Engineer: Which surface of bacterial thioredoxin does this nanobody cover?

The target is: MATIDVTDSTFEATVLKSDKPVLVDFWADWCGPCKQLSPVVEELSDKYEGQMVFAKIDTNANTATPMNYQVMALPTLLVFKDGQVVNQITGATTKAKLVQAIEGSL

The starting binder is: QVQLVESGGGLVQAGGSLRLSCAASGFTSSDSVFHWYRQAPGKEREWVAAINWSDGSTHYADSVKGRFTISRDNAKNTVYLQMNSLKPEDTAVYYCNVWRLIGGLYYEMYWGQGTQVTVSS

Computed backbone of the complex, before any changes:
């Protein structure tokens, strides 16, 4: 298990200044599709350990980051590389599509 | 078409009460999660309370527990925030926010325009 909880205050250091690509999982505890996606993200965080950082951010408690990146849907996954968004997945998705997005961002 | 209209804000003395309303239109609330947020001048927008429309469950930030109550009126498609024992630090623009479940696949989010609450000492 390799996912890291980030907040509005830790986002820059953990995500934007990372020397590895970072996948950020935007979620909320009432979001059924988010809960369905969570085990897949955890599995992939183990598979790509050392190649990509996997972070998650609770959109109930943290509003600035979702607003700054115009995250208007849940679940949303953003992939950051060198401080910039290089990929985005919104809504329910498959493990295969998620692997494709991760591999394309390495 | 989705609209959230907040009302009920105003000026009140410390220790007083206000009731905010968020009237929703353009959608059916049945799978929606409503929130109240607030933003004081120079500060980040902060979460205050939530209600899940489907089961009526409610959640509150620690700073407002025991003083604020979120509720709903199904017939009017409206969410309320009852604010009691108000303090000057409750002064803020209060925003209504809703997440709608679309096709069982994802939630889509909308904000209201906000209503000002000012608590004088």

Analyst: It covers the target's exposed W30, neighbouring C31 and P33, and the M72 to L74 loop, extending to N60, T63, M67 and G91. Numbering is sequential along each chain, not by an antibody scheme. Every structure and effect on binding here comes from computation, not experiment.

Engineer: Call the best design so far the parent. Does the L105A mutant, in CDR3, bind more tightly than the parent?

Analyst: No, it is predicted to bind about as tightly, so the parent stays. Leucine only grazes target P33, P75, G91 and A92, and alanine grazes all but G91, so there is probably little packing to lose.

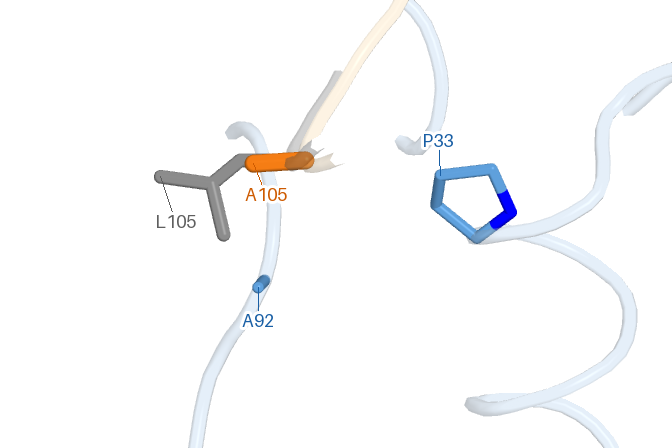
L105A beside target P33 and A92, with the old side chain gray, the new one orange and target residues blue. Each close-up shows one of several predicted models, with close polar atoms joined by dashes; the text counts only contacts that most of the models share.

Engineer: Does Y107R, also in CDR3, make it bind better?

Analyst: Yes, predicted binding rises greatly, and this becomes the parent. Tyrosine lies against target W30, C31 and P33, with a backbone hydrogen bond to L74, whereas arginine merely brushes M72 and A73. But the pose shifts: binder Y106 takes over the tyrosine site, and E108 replaces M109 on target M72. Binder W47 also gains target N60, and binder H59 bonds to target D29. The benefit probably comes from this rearrangement.

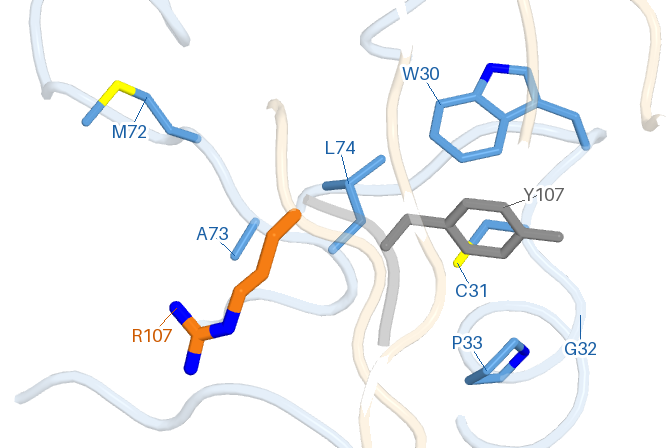
Y107R with target W30 to P33 and M72 to L74.

Engineer: What's the verdict on Y106W?

Analyst: Unfavourable, with far weaker predicted binding. Tryptophan keeps target W30 and the backbone bond to L74, and leans on L74, but loses C31 and P33. The larger ring seems to fit less well.

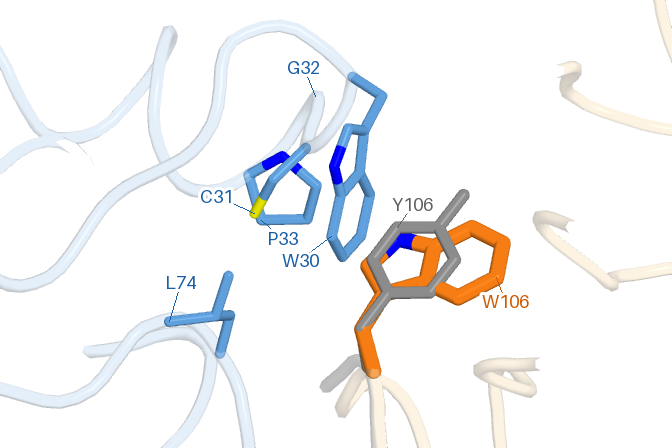
Y106W with target W30 to P33 and L74.

Engineer: Which way does binding move with L105V and Y106R together?

Analyst: Sharply downward, in the prediction. In the parent, L105 rests on target A73, L74, T90 and G91, while Y106 covers W30, C31 and P33. The mutant cannot be placed reliably, so its contacts are unknown. Losing the ring is a plausible cause, but neither change is isolated.

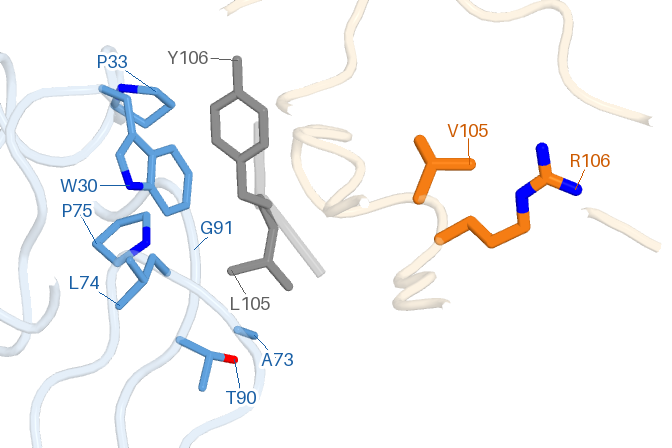
L105V and Y106R laid onto the parent's pose, near target W30, P33, L74 and T90.

Engineer: Does S54D with E108N sacrifice binding strength?

Analyst: No, predicted strength improves, and both changes join the parent. Position 54, in CDR2, has no persistent target contact before or after. Asparagine at 108 keeps glutamate's packing and backbone bond with target M72. The contacts don't explain the gain or say which change matters.

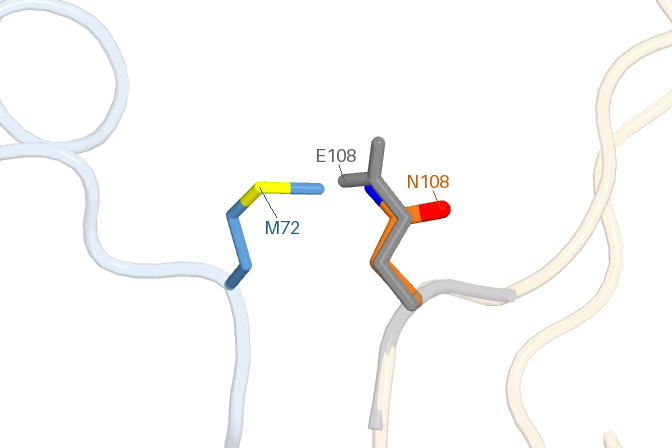
E108N beside target M72.

Engineer: Does H35F with W99R bind more tightly or more loosely?

Analyst: Far more loosely, as modelled. The parent's H35, in CDR1, and W99, in CDR3, both press on target W30, and W99 also spans M72 to L74. The mutant has no dependable pose. A charge may suit that nonpolar patch poorly, though H35F could contribute too.

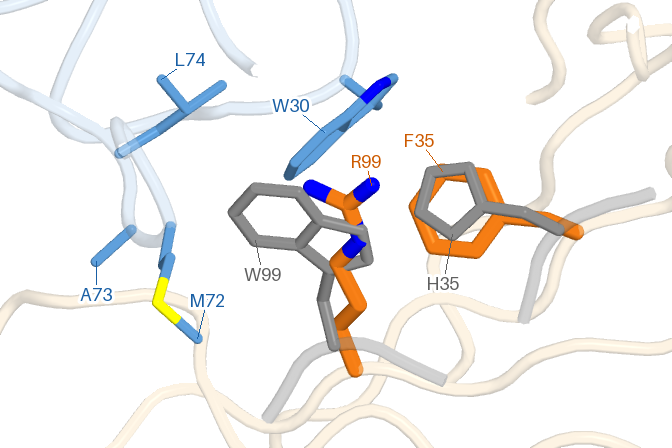
H35F and W99R with target W30 and M72 to L74.

Engineer: Is A50I with L101R tighter than the parent?

Analyst: No, it is predicted to be much looser. A50, in CDR2, touches target W30, while isoleucine meets N60 instead. In CDR3, arginine gives up leucine's faint touch on target P33. Despite new contacts elsewhere, binder H59 stops packing against target D29 and W30. Crowding at 50 may be responsible, but the changes aren't separated.

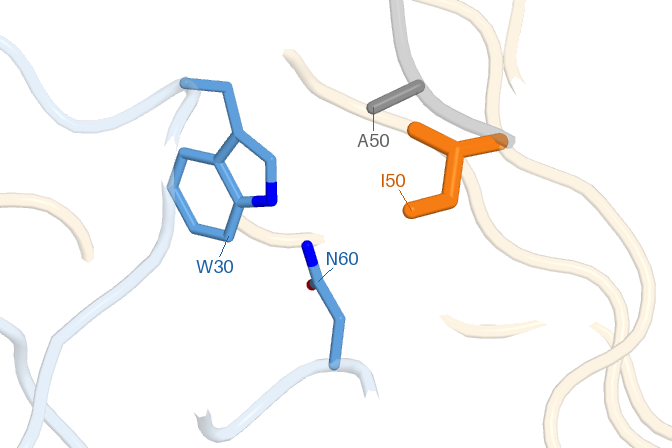
A50I with target W30 and N60.

Engineer: Does A50D alone make it bind better?

Analyst: No, computed binding is far worse. Aspartate still touches target W30 and even adds a hydrogen bond to N60. Burying a charge beside the tryptophan may cost more than that bond returns.

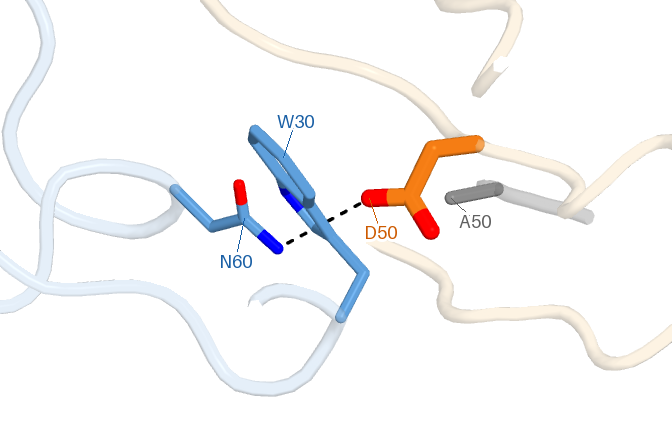
A50D with target W30 and N60.

Engineer: What's the verdict on R107F with N108E?

Analyst: Unfavourable, with much weaker binding expected. The pose shifts back toward the starting arrangement. Unlike arginine, F107 claims target W30, C31, P33 and the L74 backbone, displacing binder Y106 toward target G91. Binder 108 cedes its backbone bond with target M72 to binder M109, and binder W47 and H59 lose packing. A ring at 107 seems to compete with Y106, although N108E may share the cost.

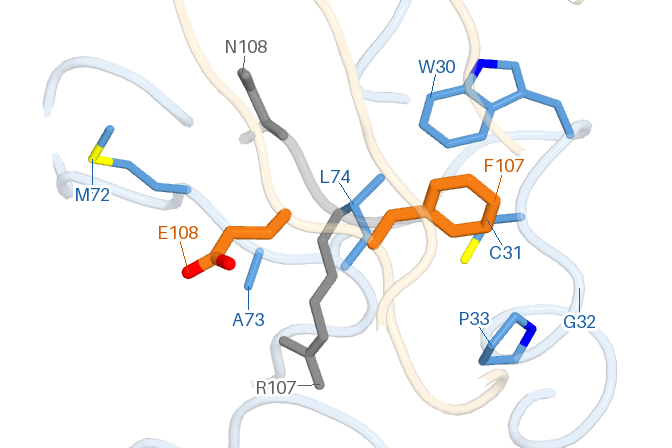
R107F and N108E, with the parent laid onto the new pose, near target W30 to P33 and M72 to L74.

Engineer: In which direction do Y106S and N108L take binding?

Analyst: Steeply downward, by prediction. Serine retains target W30 and the L74 backbone bond but loses C31 and P33, while leucine preserves the contacts with target M72. Incomplete coverage at 106 is the likelier explanation, as with tryptophan, though the pairing leaves that unproven.

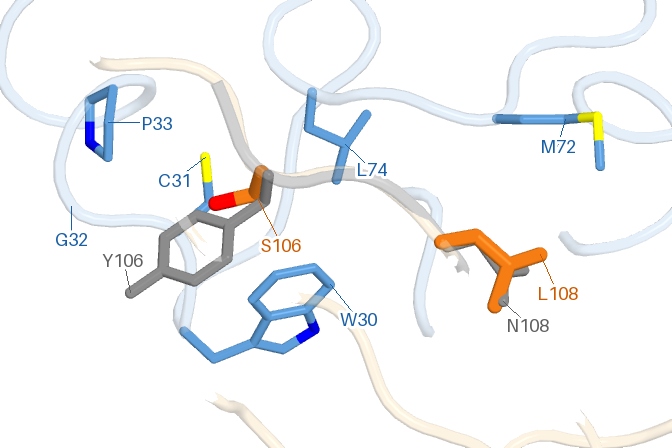
Y106S and N108L with target W30 to P33, M72 and L74.

Engineer: Does V33Y, in the binder's CDR1, sacrifice strength?

Analyst: Yes, predicted strength falls. Both side chains sit against target W30, so the contacts don't show why. Compact valine may simply fit the space better.

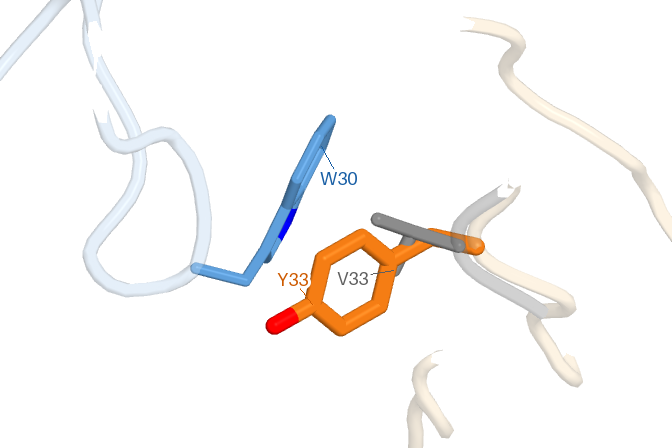
Binder V33Y beside target W30.

Engineer: Is the L105F mutant tighter or looser?

Analyst: Neither; it is expected to bind about as well, and the parent stays. Phenylalanine keeps target A73, T90 and G91 but loses L74 and P75, suggesting that some of leucine's packing is dispensable.

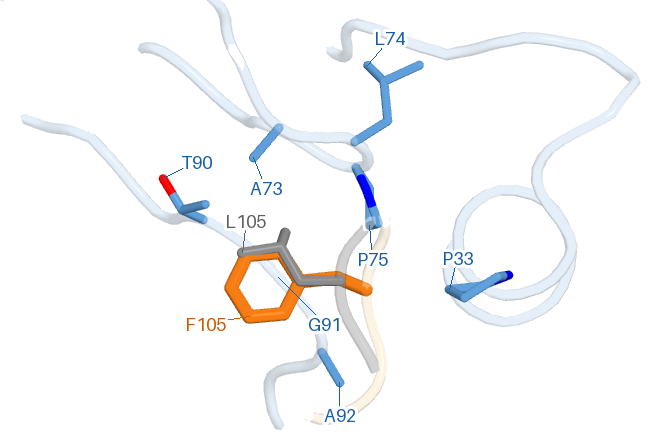
L105F with target P33, A73 to P75 and T90 to A92.

Engineer: Does Y106E with N108S bind more tightly?

Analyst: No, far less tightly in the model. No trustworthy pose emerges to compare with the parent's hold on target W30, C31, P33 and M72. A carboxylate is probably a poor substitute for a ring on this nonpolar surface, but N108S may also matter.

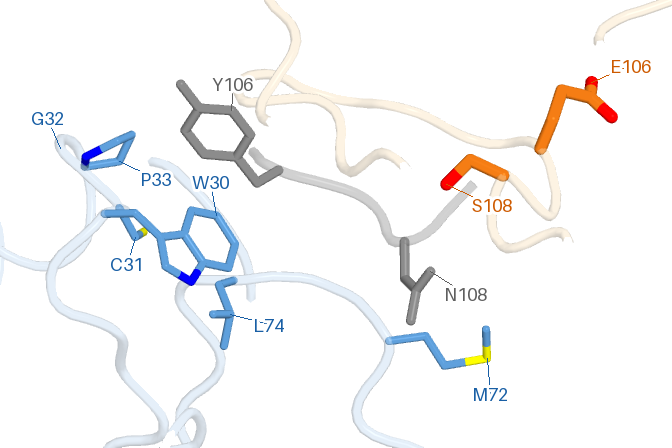
Y106E and N108S laid onto the parent's pose, near target W30 to P33, M72 and L74.

Engineer: Does N108P improve binding?

Analyst: No, predicted binding is far worse. Proline lacks the backbone NH that can donate a hydrogen bond, which probably explains why the bond to target M72 disappears, leaving a glancing contact. Binder W99 also loses target M72, and binder R45 loses its bond to target T63.

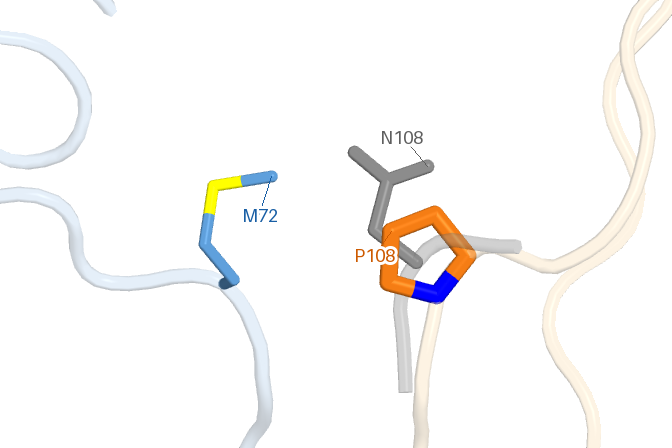
N108P beside target M72.

Engineer: What's the verdict on L105A in the current parent?

Analyst: Favourable: predicted binding improves, and this becomes the parent. Leucine lies across target A73 to P75, T90 and G91, a surface alanine only skims. However, binder G104 gains a backbone hydrogen bond with target A92, perhaps because the smaller neighbour lets the loop approach. The same change is neutral in the starting pose, so its value appears to depend on how the loop sits.

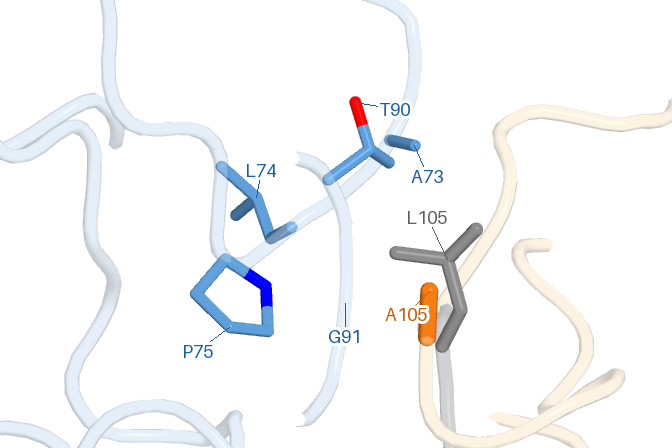
L105A with target A73 to P75, T90 and G91.

Engineer: Which way does N108G move binding?

Analyst: Strongly downward, as computed. Glycine keeps the backbone bond to target M72 but loses asparagine's packing there. That loss, possibly with added loop flexibility, may explain the drop.

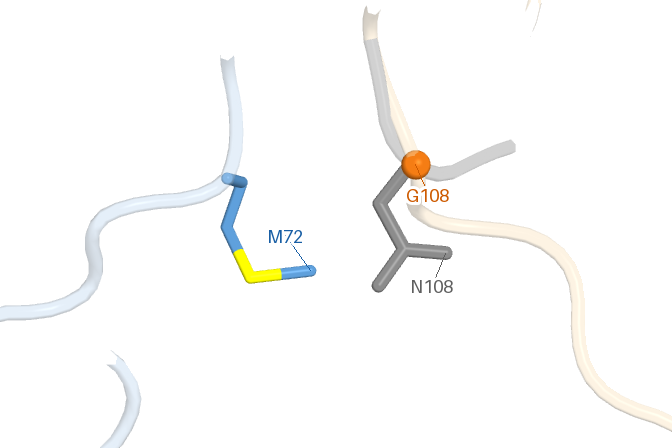
N108G beside target M72.

Engineer: Which design comes out best overall?

Analyst: The one carrying S54D, L105A, Y107R and E108N. It has a confidently modelled interface and is predicted to bind far better than the start.

Its sequence is: QVQLVESGGGLVQAGGSLRLSCAASGFTSSDSVFHWYRQAPGKEREWVAAINWDDGSTHYADSVKGRFTISRDNAKNTVYLQMNSLKPEDTAVYYCNVWRLIGGAYRNMYWGQGTQVTVSS

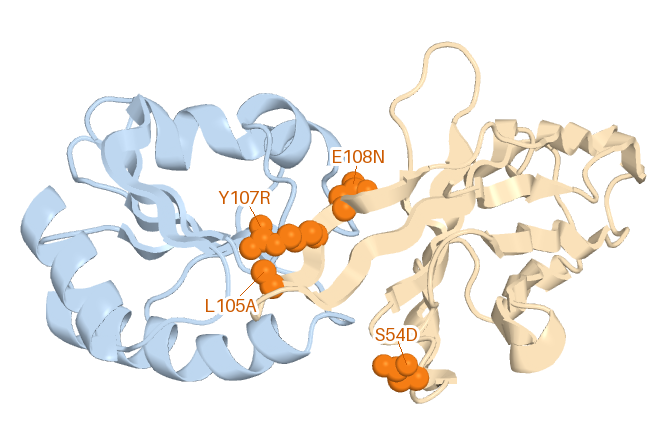
The whole final complex, with the target pale blue, the binder pale orange and side chains that differ from the start as orange spheres.

Engineer: So what does this target want from a binder?

Analyst: The predictions favour surrounding target W30 with binder V33, H35, A50, H59, W99 and Y106, keeping 33 compact and 50 small and uncharged. Tyrosine suits 106, where it also reaches target C31 and P33. Binder R45, W47 and H59 add support at target T63, N60 and D29, respectively.

They also favour backbone bonds from binder 104, 106 and 108 to target A92, L74 and M72. That arrangement does best with small alanine at 105, arginine at 107 and asparagine at 108. They argue against an aromatic ring at 107, proline or glycine at 108 and, less certainly because those changes come paired, charges in place of the rings at 99 and 106.